# Minibinder design against a HicB family antitoxin

The target was a type II toxin-antitoxin system HicB family antitoxin from Thermoactinomycetaceae, possibly a single domain of it.

Target sequence: MMKNHYVYPVVFEQAKNNVSFYFPDFPGFVGTHETVAKGISAARDLLEEAILQYEAASKPLPSPSDPKSIKLYDPTDRIVFIDVWMPPDEKNNNE

Starting binder: SMTKEEKRRFAKRLLIWQNPIFAAALRELGRDPPFGDSGQPTEEEEEFVERFLESLDDDALERLAEMAINASSDMQEEQFNRFKSIIASQ

A model of the two together, with the target as the first chain:
């Protein structure tokens, strides 16, 4: 649909007194935060960074994993869908 | 405190999902990890991680597990150096 709107799953895991997350489709993009709410905000920022890094390296973006195919390692893990809106002026269509 | 099983579980998740930095640290120290660029781990990658975890002494496992539960927006260079330190201690 719109090429500047992306949705990817993220897995949240319960750590000691906080939550951790990772993206099944983007190895290397992980984080740990006090709450799920803070983690969602950080995950959105990190997903935007991952997309920009792939585009800067001319790497094709992975297709979002089907939630049914995502292996969860603990029954308390949760899948959350994160959407990002990429700024349109980063692609100059008038050139 | 974390049990040994909990430490191993958190460490495994970190090694799998931060594998680009872990692999870079292994390569700098002369190892040849099987990690590719696909999203979800292959059987070969999971087996490598399992064998790596089995090789750790208790102190190295604890350090890796602590890194896993405190893996926030730390700079990638800091994560790389911590992986190198743990690998080199073995």
């Amino acid at each position: 649909m719109m090429k500047n709107h992306y949705v990817y799953p993220v897995v949240f895991e319960q750590a000691k007194n906080n939550v951790s997350f990772y993206f099944p489709d983007f190895p290397g993009f992980v984080g740990t935060h006090e709450t799920v709410a803070k983690g969602i905000s950080a995950a959105r920022d990190l997903l935007e960074e991952a997309i920009l890094q792939y585009e800067a390296a001319s790497k094709p973006l992975p297709s979002p994993s089907d939630p049914k195919s995502i292996k969860l390692y603990d029954p308390t893990d949760r899948i959350v869908f994160i959407d990002v809106w990429m700024p349109p002026d980063e692609k100059n269509n008038n050139e | 405190s974390m049990t040994k099983e909990e430490k191993r579980r958190f460490a495994k998740r970190l090694l799998i999902w931060q594998n680009p930095i872990f692999a870079a640290a292994l390569r700098e120290l002369g190892r040849d990890p099987p990690f590719g660029d696909s999203g979800q781990p292959t059987e070969e990658e999971e087996e490598f991680v399992e064998r790596f975890l089995e090789s750790l002494d208790d102190d190295a496992l604890e350090r890796l597990a602590e890194m896993a539960i405190n893996a926030s927006s730390d700079m990638q260079e800091e994560q790389f150096n911590r992986f190198k330190s743990i690998i080199a201690s073995q």

All structures and binding outcomes here were predicted by computation, and none was measured.

Design 1. Pro20Asn + Ala68Val + Ile69Ala + Ser72Val was applied to the starting binder, the first template. Pro20, in helix 1, had rested on target Pro27 and Gly28. Loop residue Ser72 lay against target Thr32, which Ala68 and Ile69 in helix 3 only grazed. The changes were predicted to be very harmful. No reliable binding mode emerged, and no single change could be blamed.

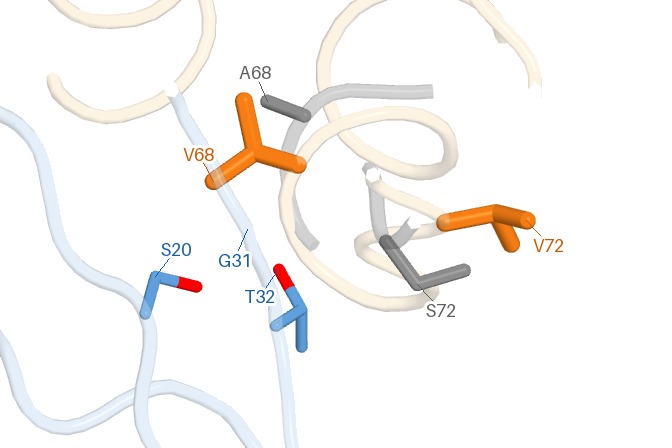
Ser72Val and Ala68Val overlaid on the template's pose near target Ser20, Gly31 and Thr32, with old side chains gray, new ones orange and target residues blue. These views use one predicted model apiece and draw its polar contacts as dashes; the text goes by what most predictions agree on, which may be fewer bonds.

Design 2. Phe10Tyr + Trp17His + Ser38Glu + Ala71Val altered helix 1 and two loops. Phe10 had touched target Ala15, and Trp17 target Tyr22 and Pro24. Ser38 brushed target Pro27, while Ala71 hydrogen-bonded to target Thr32. The modelled interface improved greatly, and this became the template. Tyr10 added a hydrogen bond to the backbone of target Lys16, with which binder Glu6 now formed a salt bridge. His17 bonded to target Glu13, packed against target Tyr22 and Tyr73, and kept the backbone bond to target Gly28. Val71 covered target Val30 and Gly31, while Glu38 made no lasting contact. Rings able to donate hydrogen bonds may suit this partly polar surface, though no change was tested alone.

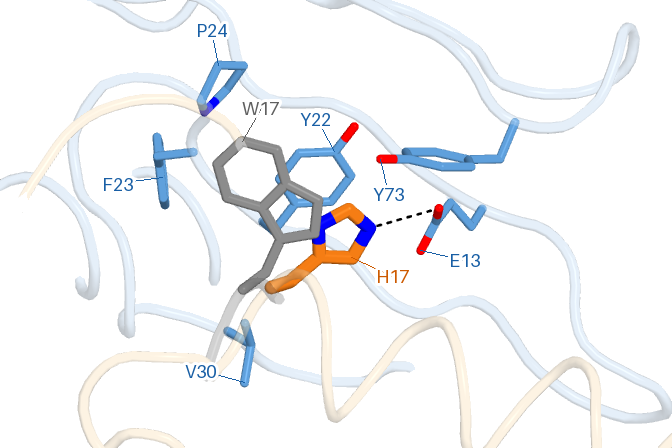
Trp17His among target Glu13, Tyr22, Pro24 and Tyr73.

Design 3. In Arg13Asp + Glu46Arg + Asn70Leu + Gln76Lys, two charges were reversed. Arg13 in helix 1 had contacted target Glu13 and the Gln14 backbone. Glu46 in helix 2 had paired with target Lys71 and hydrogen-bonded to target Tyr73, while Asn70 and Gln76 were peripheral. By the model, this design was far less likely to bind. It had no dependable pose, plausibly because both reversals put like charges together.

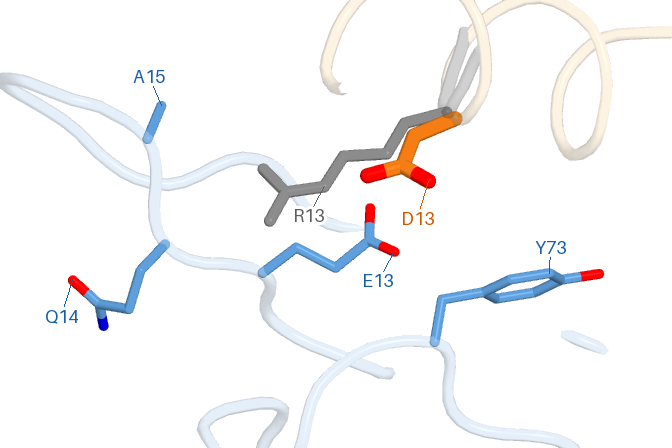
Arg13Asp overlaid on the template's pose beside target Glu13, Gln14 and Tyr73.

Design 4. Arg13Ile + Glu46Gln + Ile69Val + Val71Ile neutralized the same two charged positions. Ile69 had made a backbone hydrogen bond to target Asn18, and Val71 had lain on target Val30 and Gly31. The result was far inferior by the score, with no convincing complex. Losing the polar contacts of Arg13 and Glu46 may have been enough, even without repulsion.

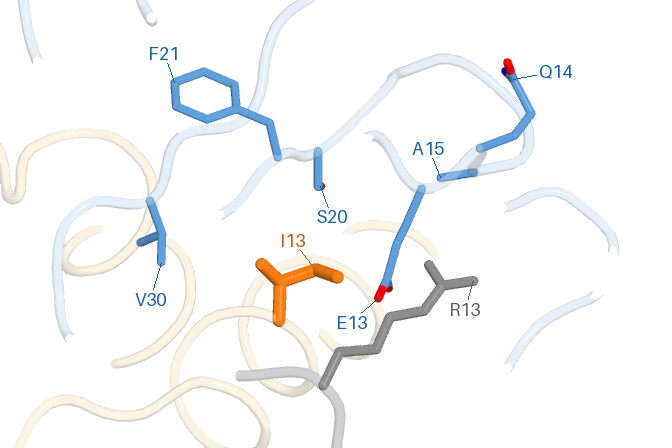
Arg13Ile near target Glu13, Gln14 and Ala15.

Design 5. Glu6Tyr removed the helix 1 carboxylate that had paired with target Lys16. This one change was predicted to be severely harmful. The binder could no longer be placed with confidence, suggesting that the charge pair anchored this end of the helix and an uncharged ring could not substitute.

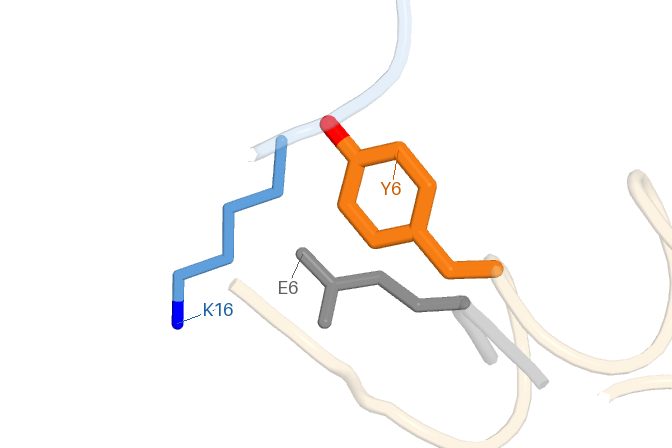
Glu6Tyr beside target Lys16.

Design 6. Ser73Ile enlarged a loop residue that had sat against target Leu46. The modelled interface deteriorated. Ile73 still touched that leucine, and binder Arg13 gained a salt bridge to target Glu13, so the contacts did not explain the decline.

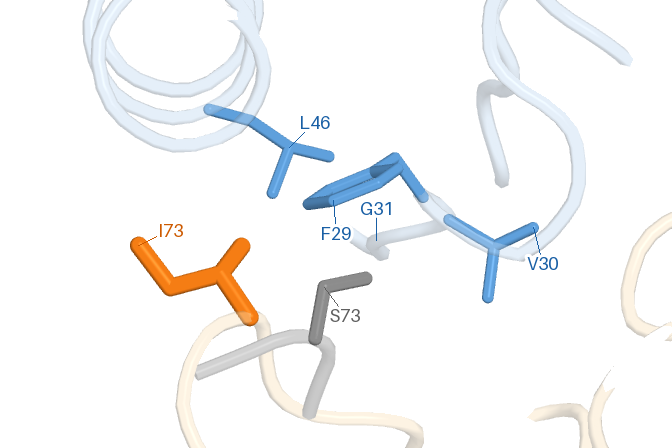
Ser73Ile near target Phe29, Val30 and Leu46.

Design 7. Tyr10Phe + Glu46Pro + Val71Ile + Gln76Glu removed the hydroxyl facing target Lys16 and the acid facing target Lys71. Val71 had covered target Val30, and Gln76 in helix 4 had skimmed target Gly28, Phe29 and Gln53. Binding was much less likely, by the model, and no trustworthy pose was found. Besides the lost polar groups, proline may have disturbed helix 2.

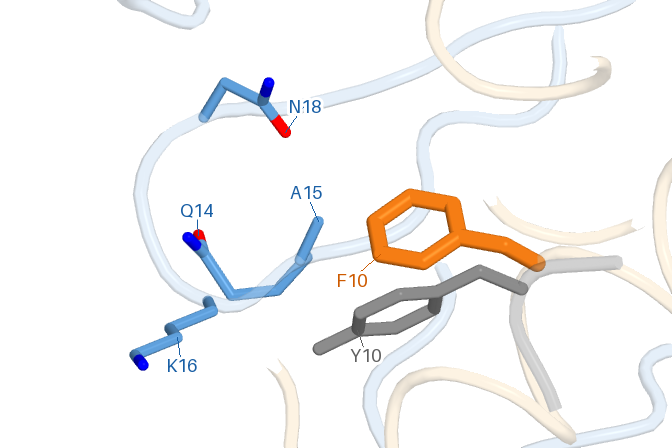
Tyr10Phe near target Ala15 and Lys16.

Design 8. Ile16Met + Gly39Lys + Glu46Ile + Gln76Phe changed both Ile16 and Glu46, which had packed against target Tyr73. Gly39 and Gln76 had made only glancing contact. The combination proved far inferior by the score and left the binder's position uncertain. Isoleucine could not form the salt bridge to target Lys71, one possible cause.

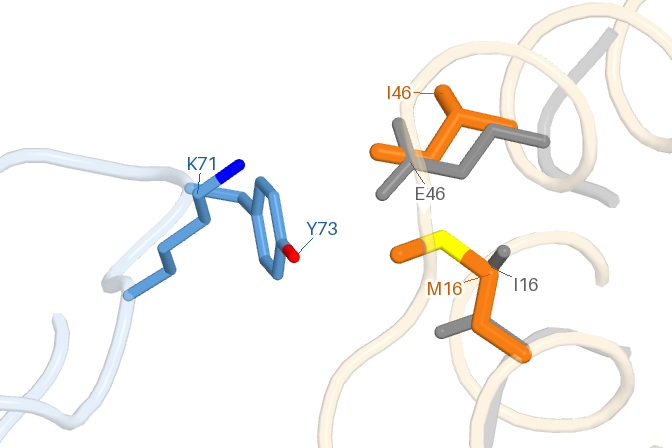
Glu46Ile and Ile16Met beside target Lys71 and Tyr73.

Design 9. Ser1Thr + Gln18Phe + Pro41Ala + Glu46Asp shortened the acid facing target Lys71 and Tyr73. Ser1 had bonded through its backbone to target Lys16, Gln18 had bonded to the backbone of target Gly28, and Pro41 had grazed target Tyr73. The modelled interface deteriorated sharply. Asp46 kept the salt bridge but no longer reached the tyrosine, and Phe18 packed on target Gly28 and Val30 without a hydrogen bond. Charge alone may not suffice at position 46, although the accompanying changes clouded this.

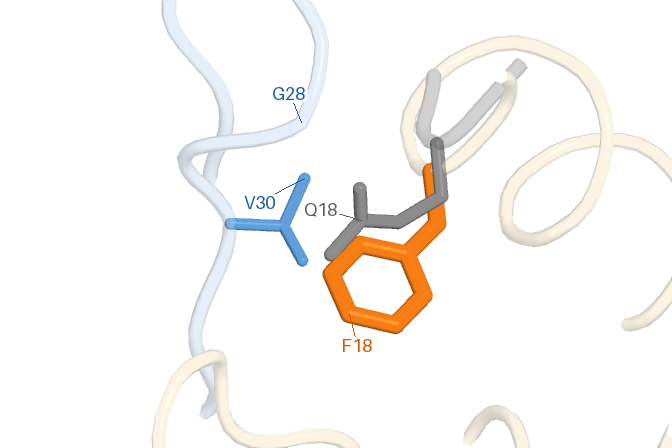
Gln18Phe against target Gly28 and Val30.

Design 10. Ala68Tyr put a large ring in helix 3, where alanine had scarcely reached target Thr32. It was predicted to be very helpful and was carried into the template. Tyr68 packed against target Ser20 and hydrogen-bonded to target Glu13, while binder Arg13 gained a salt bridge to target Asp74. The ring probably filled unused space over the target's strands and brought its hydroxyl to the carboxylate.

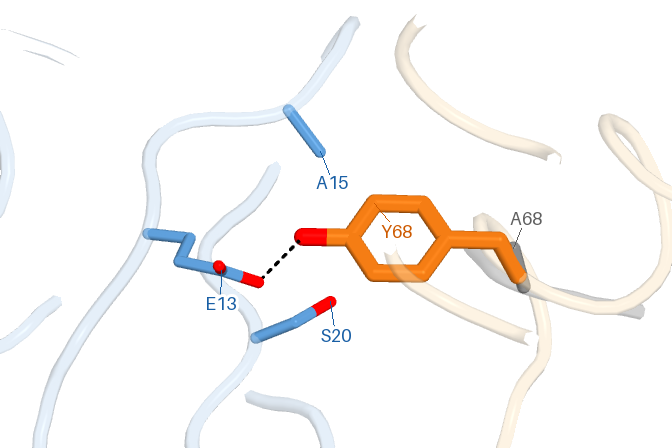
Ala68Tyr with target Glu13, Ala15 and Ser20.

Design 11. Lys12Arg + Ile16Leu + Gln18Met + Asn19Lys fell entirely within helix 1. Lys12 and Ile16 had touched target Tyr73, Gln18 had touched target Gly28, and Asn19 had barely met target Pro27. Superior by the score, this design became the template. Leu16 stayed on the tyrosine, whereas Arg12 had no persistent partner. Met18 packed on target Val30 and Lys19 on target Pro27, so longer side chains may have covered these nonpolar spots better.

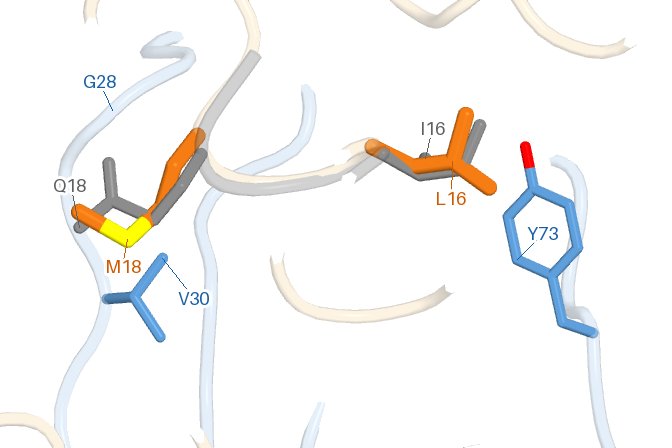
Gln18Met and Ile16Leu near target Gly28, Val30 and Tyr73.

Design 12. In Met2Arg + Glu6Arg + Tyr68Trp + Ile69Val, arginines replaced Met2, which had grazed target Lys16, and Glu6, which had paired with it. Tyr68 had contacted target Glu13 and Ser20, and Ile69 target Asn18. The model made this design much less likely to bind. Trp68 preserved the tyrosine's contacts, but neither arginine held the target, Val69 lost its backbone bond, and binder Tyr10 lost its contacts with target Ala15 and Lys16. Positive charge near that lysine probably loosened the start of helix 1.

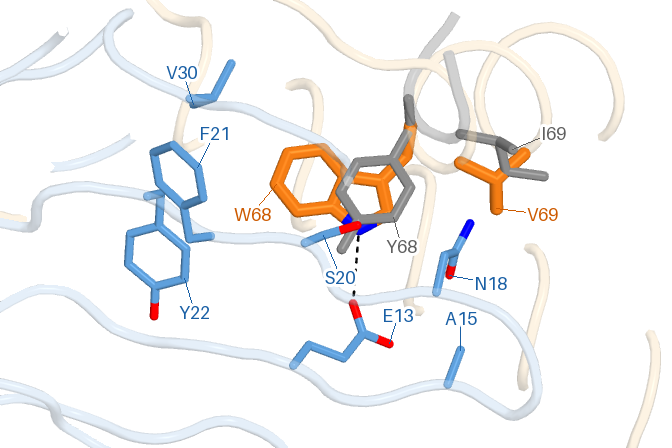
Tyr68Trp and Ile69Val near target Glu13, Asn18 and Ser20.

Design 13. Tyr10Phe + Glu38Leu + Glu46Asp + Tyr68His replaced three hydrogen-bonding residues: Tyr10 (to target Lys16), Glu46 (to target Tyr73) and Tyr68 (to target Glu13). Glu38 had lain at the edge of the site. The set was predicted to be strongly harmful, yielding no credible pose. Although conservative, the three swaps each shortened a side chain, perhaps leaving these partners out of reach.

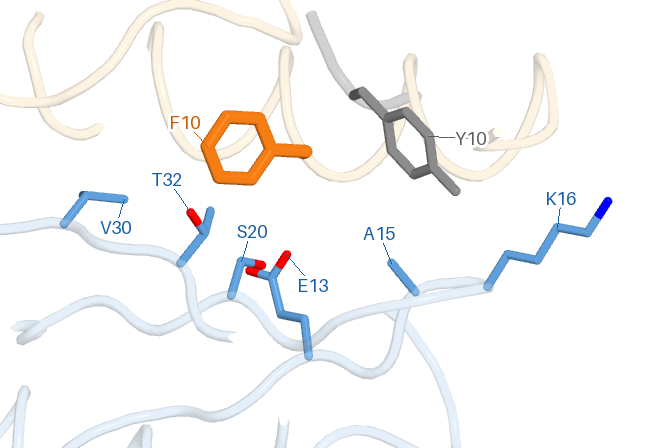
Tyr10Phe near target Ala15 and Lys16.

Design 14. Arg13Asn + Asp37Phe + Gly39Val + Gln76Lys removed the arginine that had bridged target Glu13 and Asp74. Asp37 and Gly39 had brushed target Pro27, and Gln76 had bonded to the backbone of target Gly28. The modelled interface deteriorated badly. Asn13 merely packed on the glutamate, Lys76 lost the bond, and binder Glu6 lost its salt bridge. Val39 reached target Asp25, while Phe37 found no partner. Losing the cation between two acids was a likely contributor.

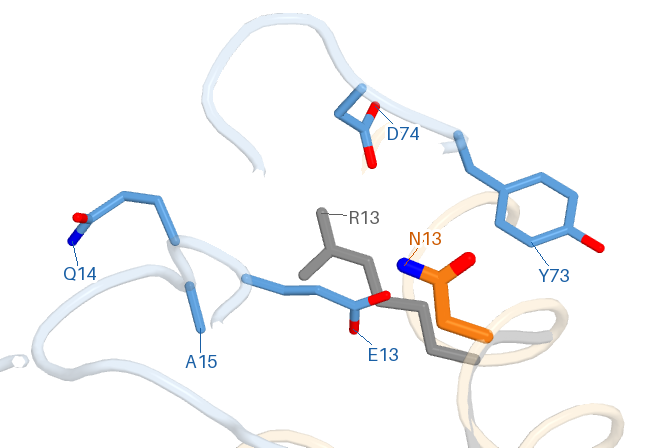
Arg13Asn with target Glu13, Gln14 and Asp74.

Design 15. Gln76Lys was tried alone, at the residue bonded to the backbone of target Gly28. It was predicted to be harmless but brought no gain, so the template stood. Lysine kept the bond and packed on target Phe29, suggesting that this change had not by itself driven the declines in designs 3 and 14.

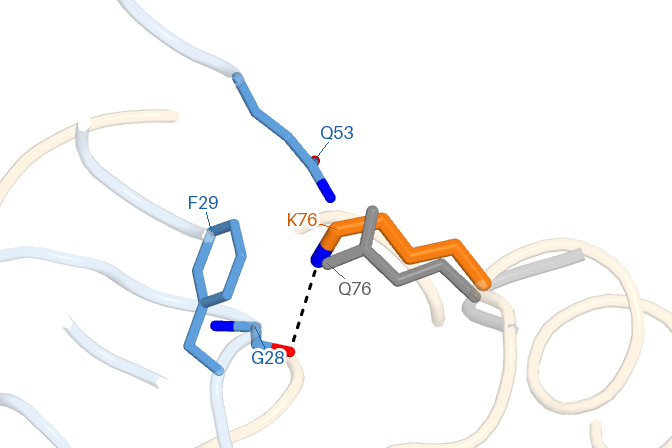
Gln76Lys beside target Gly28, Phe29 and Gln53.

Design 16. Arg9Lys changed a helix 1 residue that had no stable target contact in the template. The design was about level by the score and was not adopted. Lys9 only brushed target Asp74, so the position apparently contributed little.

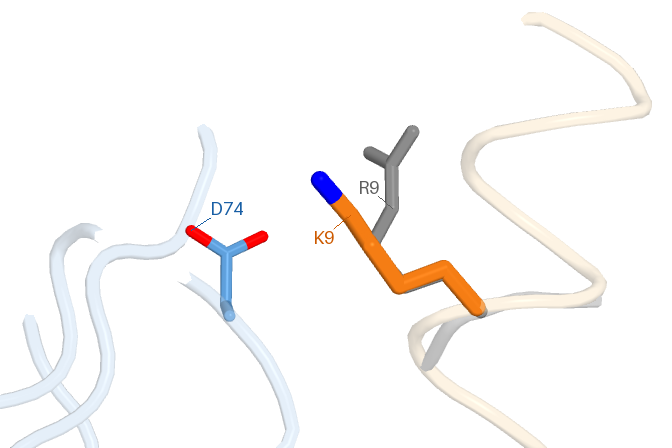
Arg9Lys near target Asp74.

Design 17. Pro20Glu placed an acid where proline had packed against target Pro27. By the model, binding became less likely. Glu20 kept the contact, and binder Glu38 gained a salt bridge to target Lys59. The contacts gave no clear cause, though a rigid, nonpolar ring may fit this spot better.

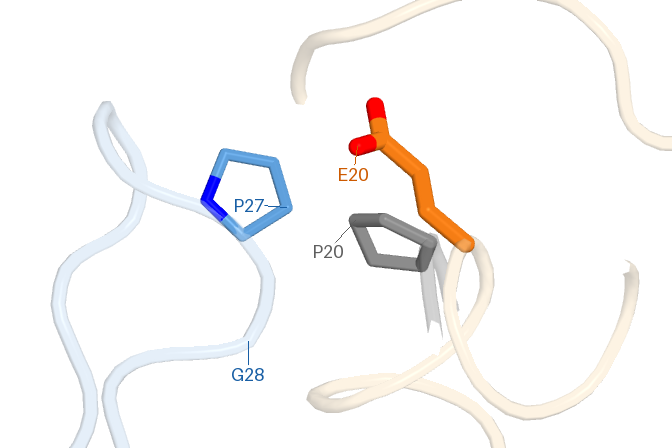
Pro20Glu beside target Pro27 and Gly28.

Design 18. Met2Gln + Tyr10Leu + Leu16Val + Tyr68His replaced the tyrosines bonded to target Lys16 and Glu13. Leu16 had rested on target Tyr73, and Met2 had been marginal. This design came out far inferior by the score. No confident placement was obtained, possibly because smaller side chains weakened several anchors at once.

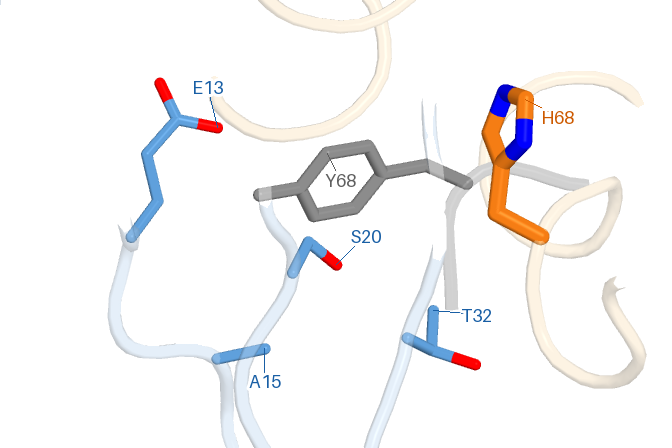
Tyr68His overlaid on the template's pose near target Glu13 and Ser20.

Design 19. Val71Tyr enlarged the loop residue lying across target Val30, Gly31 and Thr32. The modelled interface was essentially as good as before, and the template was retained. Tyr71 kept the packing on target Val30 and the backbone bond to target Thr32, which may matter more here than side-chain size.

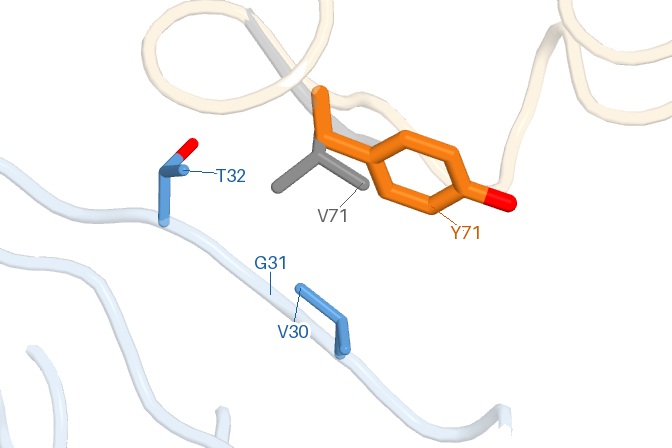
Val71Tyr over target Val30, Gly31 and Thr32.

The best overall was design 11, which combined the changes of designs 2, 10 and 11. It had a confidently modelled interface and was predicted to be far more likely to bind than the starting binder.

Final binder: SMTKEEKRRYARRLLLHMKPIFAAALRELGRDPPFGDEGQPTEEEEEFVERFLESLDDDALERLAEMYINVSSDMQEEQFNRFKSIIASQ

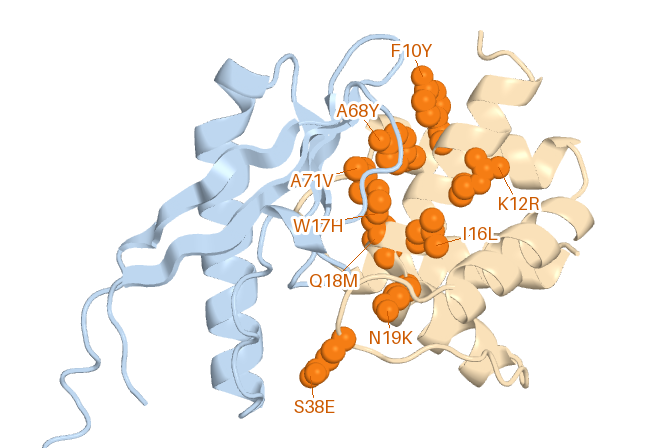
The final complex, with the target pale blue, the binder pale orange and side chains that differ from the start as orange spheres.

For this target, the predictions favored complementary charges: binder Glu6 against target Lys16, Arg13 between target Glu13 and Asp74, and Glu46 reaching target Lys71 and Tyr73. They also favored hydrogen-bonding rings, with Tyr10 at the backbone of target Lys16 and both His17 and Tyr68 at target Glu13. The evidence was cleanest for Glu6 and Tyr68, each isolated by a single change.

Around these anchors, the predictions favored nonpolar packing from binder Leu16 on target Tyr73, Met18 and Val71 on target Val30, and Pro20 and the stem of Lys19 on target Pro27. Lysine was tolerated at binder positions 9 and 76, and tyrosine at 71. The predictions argued against tyrosine at 6, glutamate at 20 and isoleucine at 73. They also disfavored removing or reversing the anchoring charges and shortening the side chains at 10, 46 and 68, although most of that evidence came from combined changes.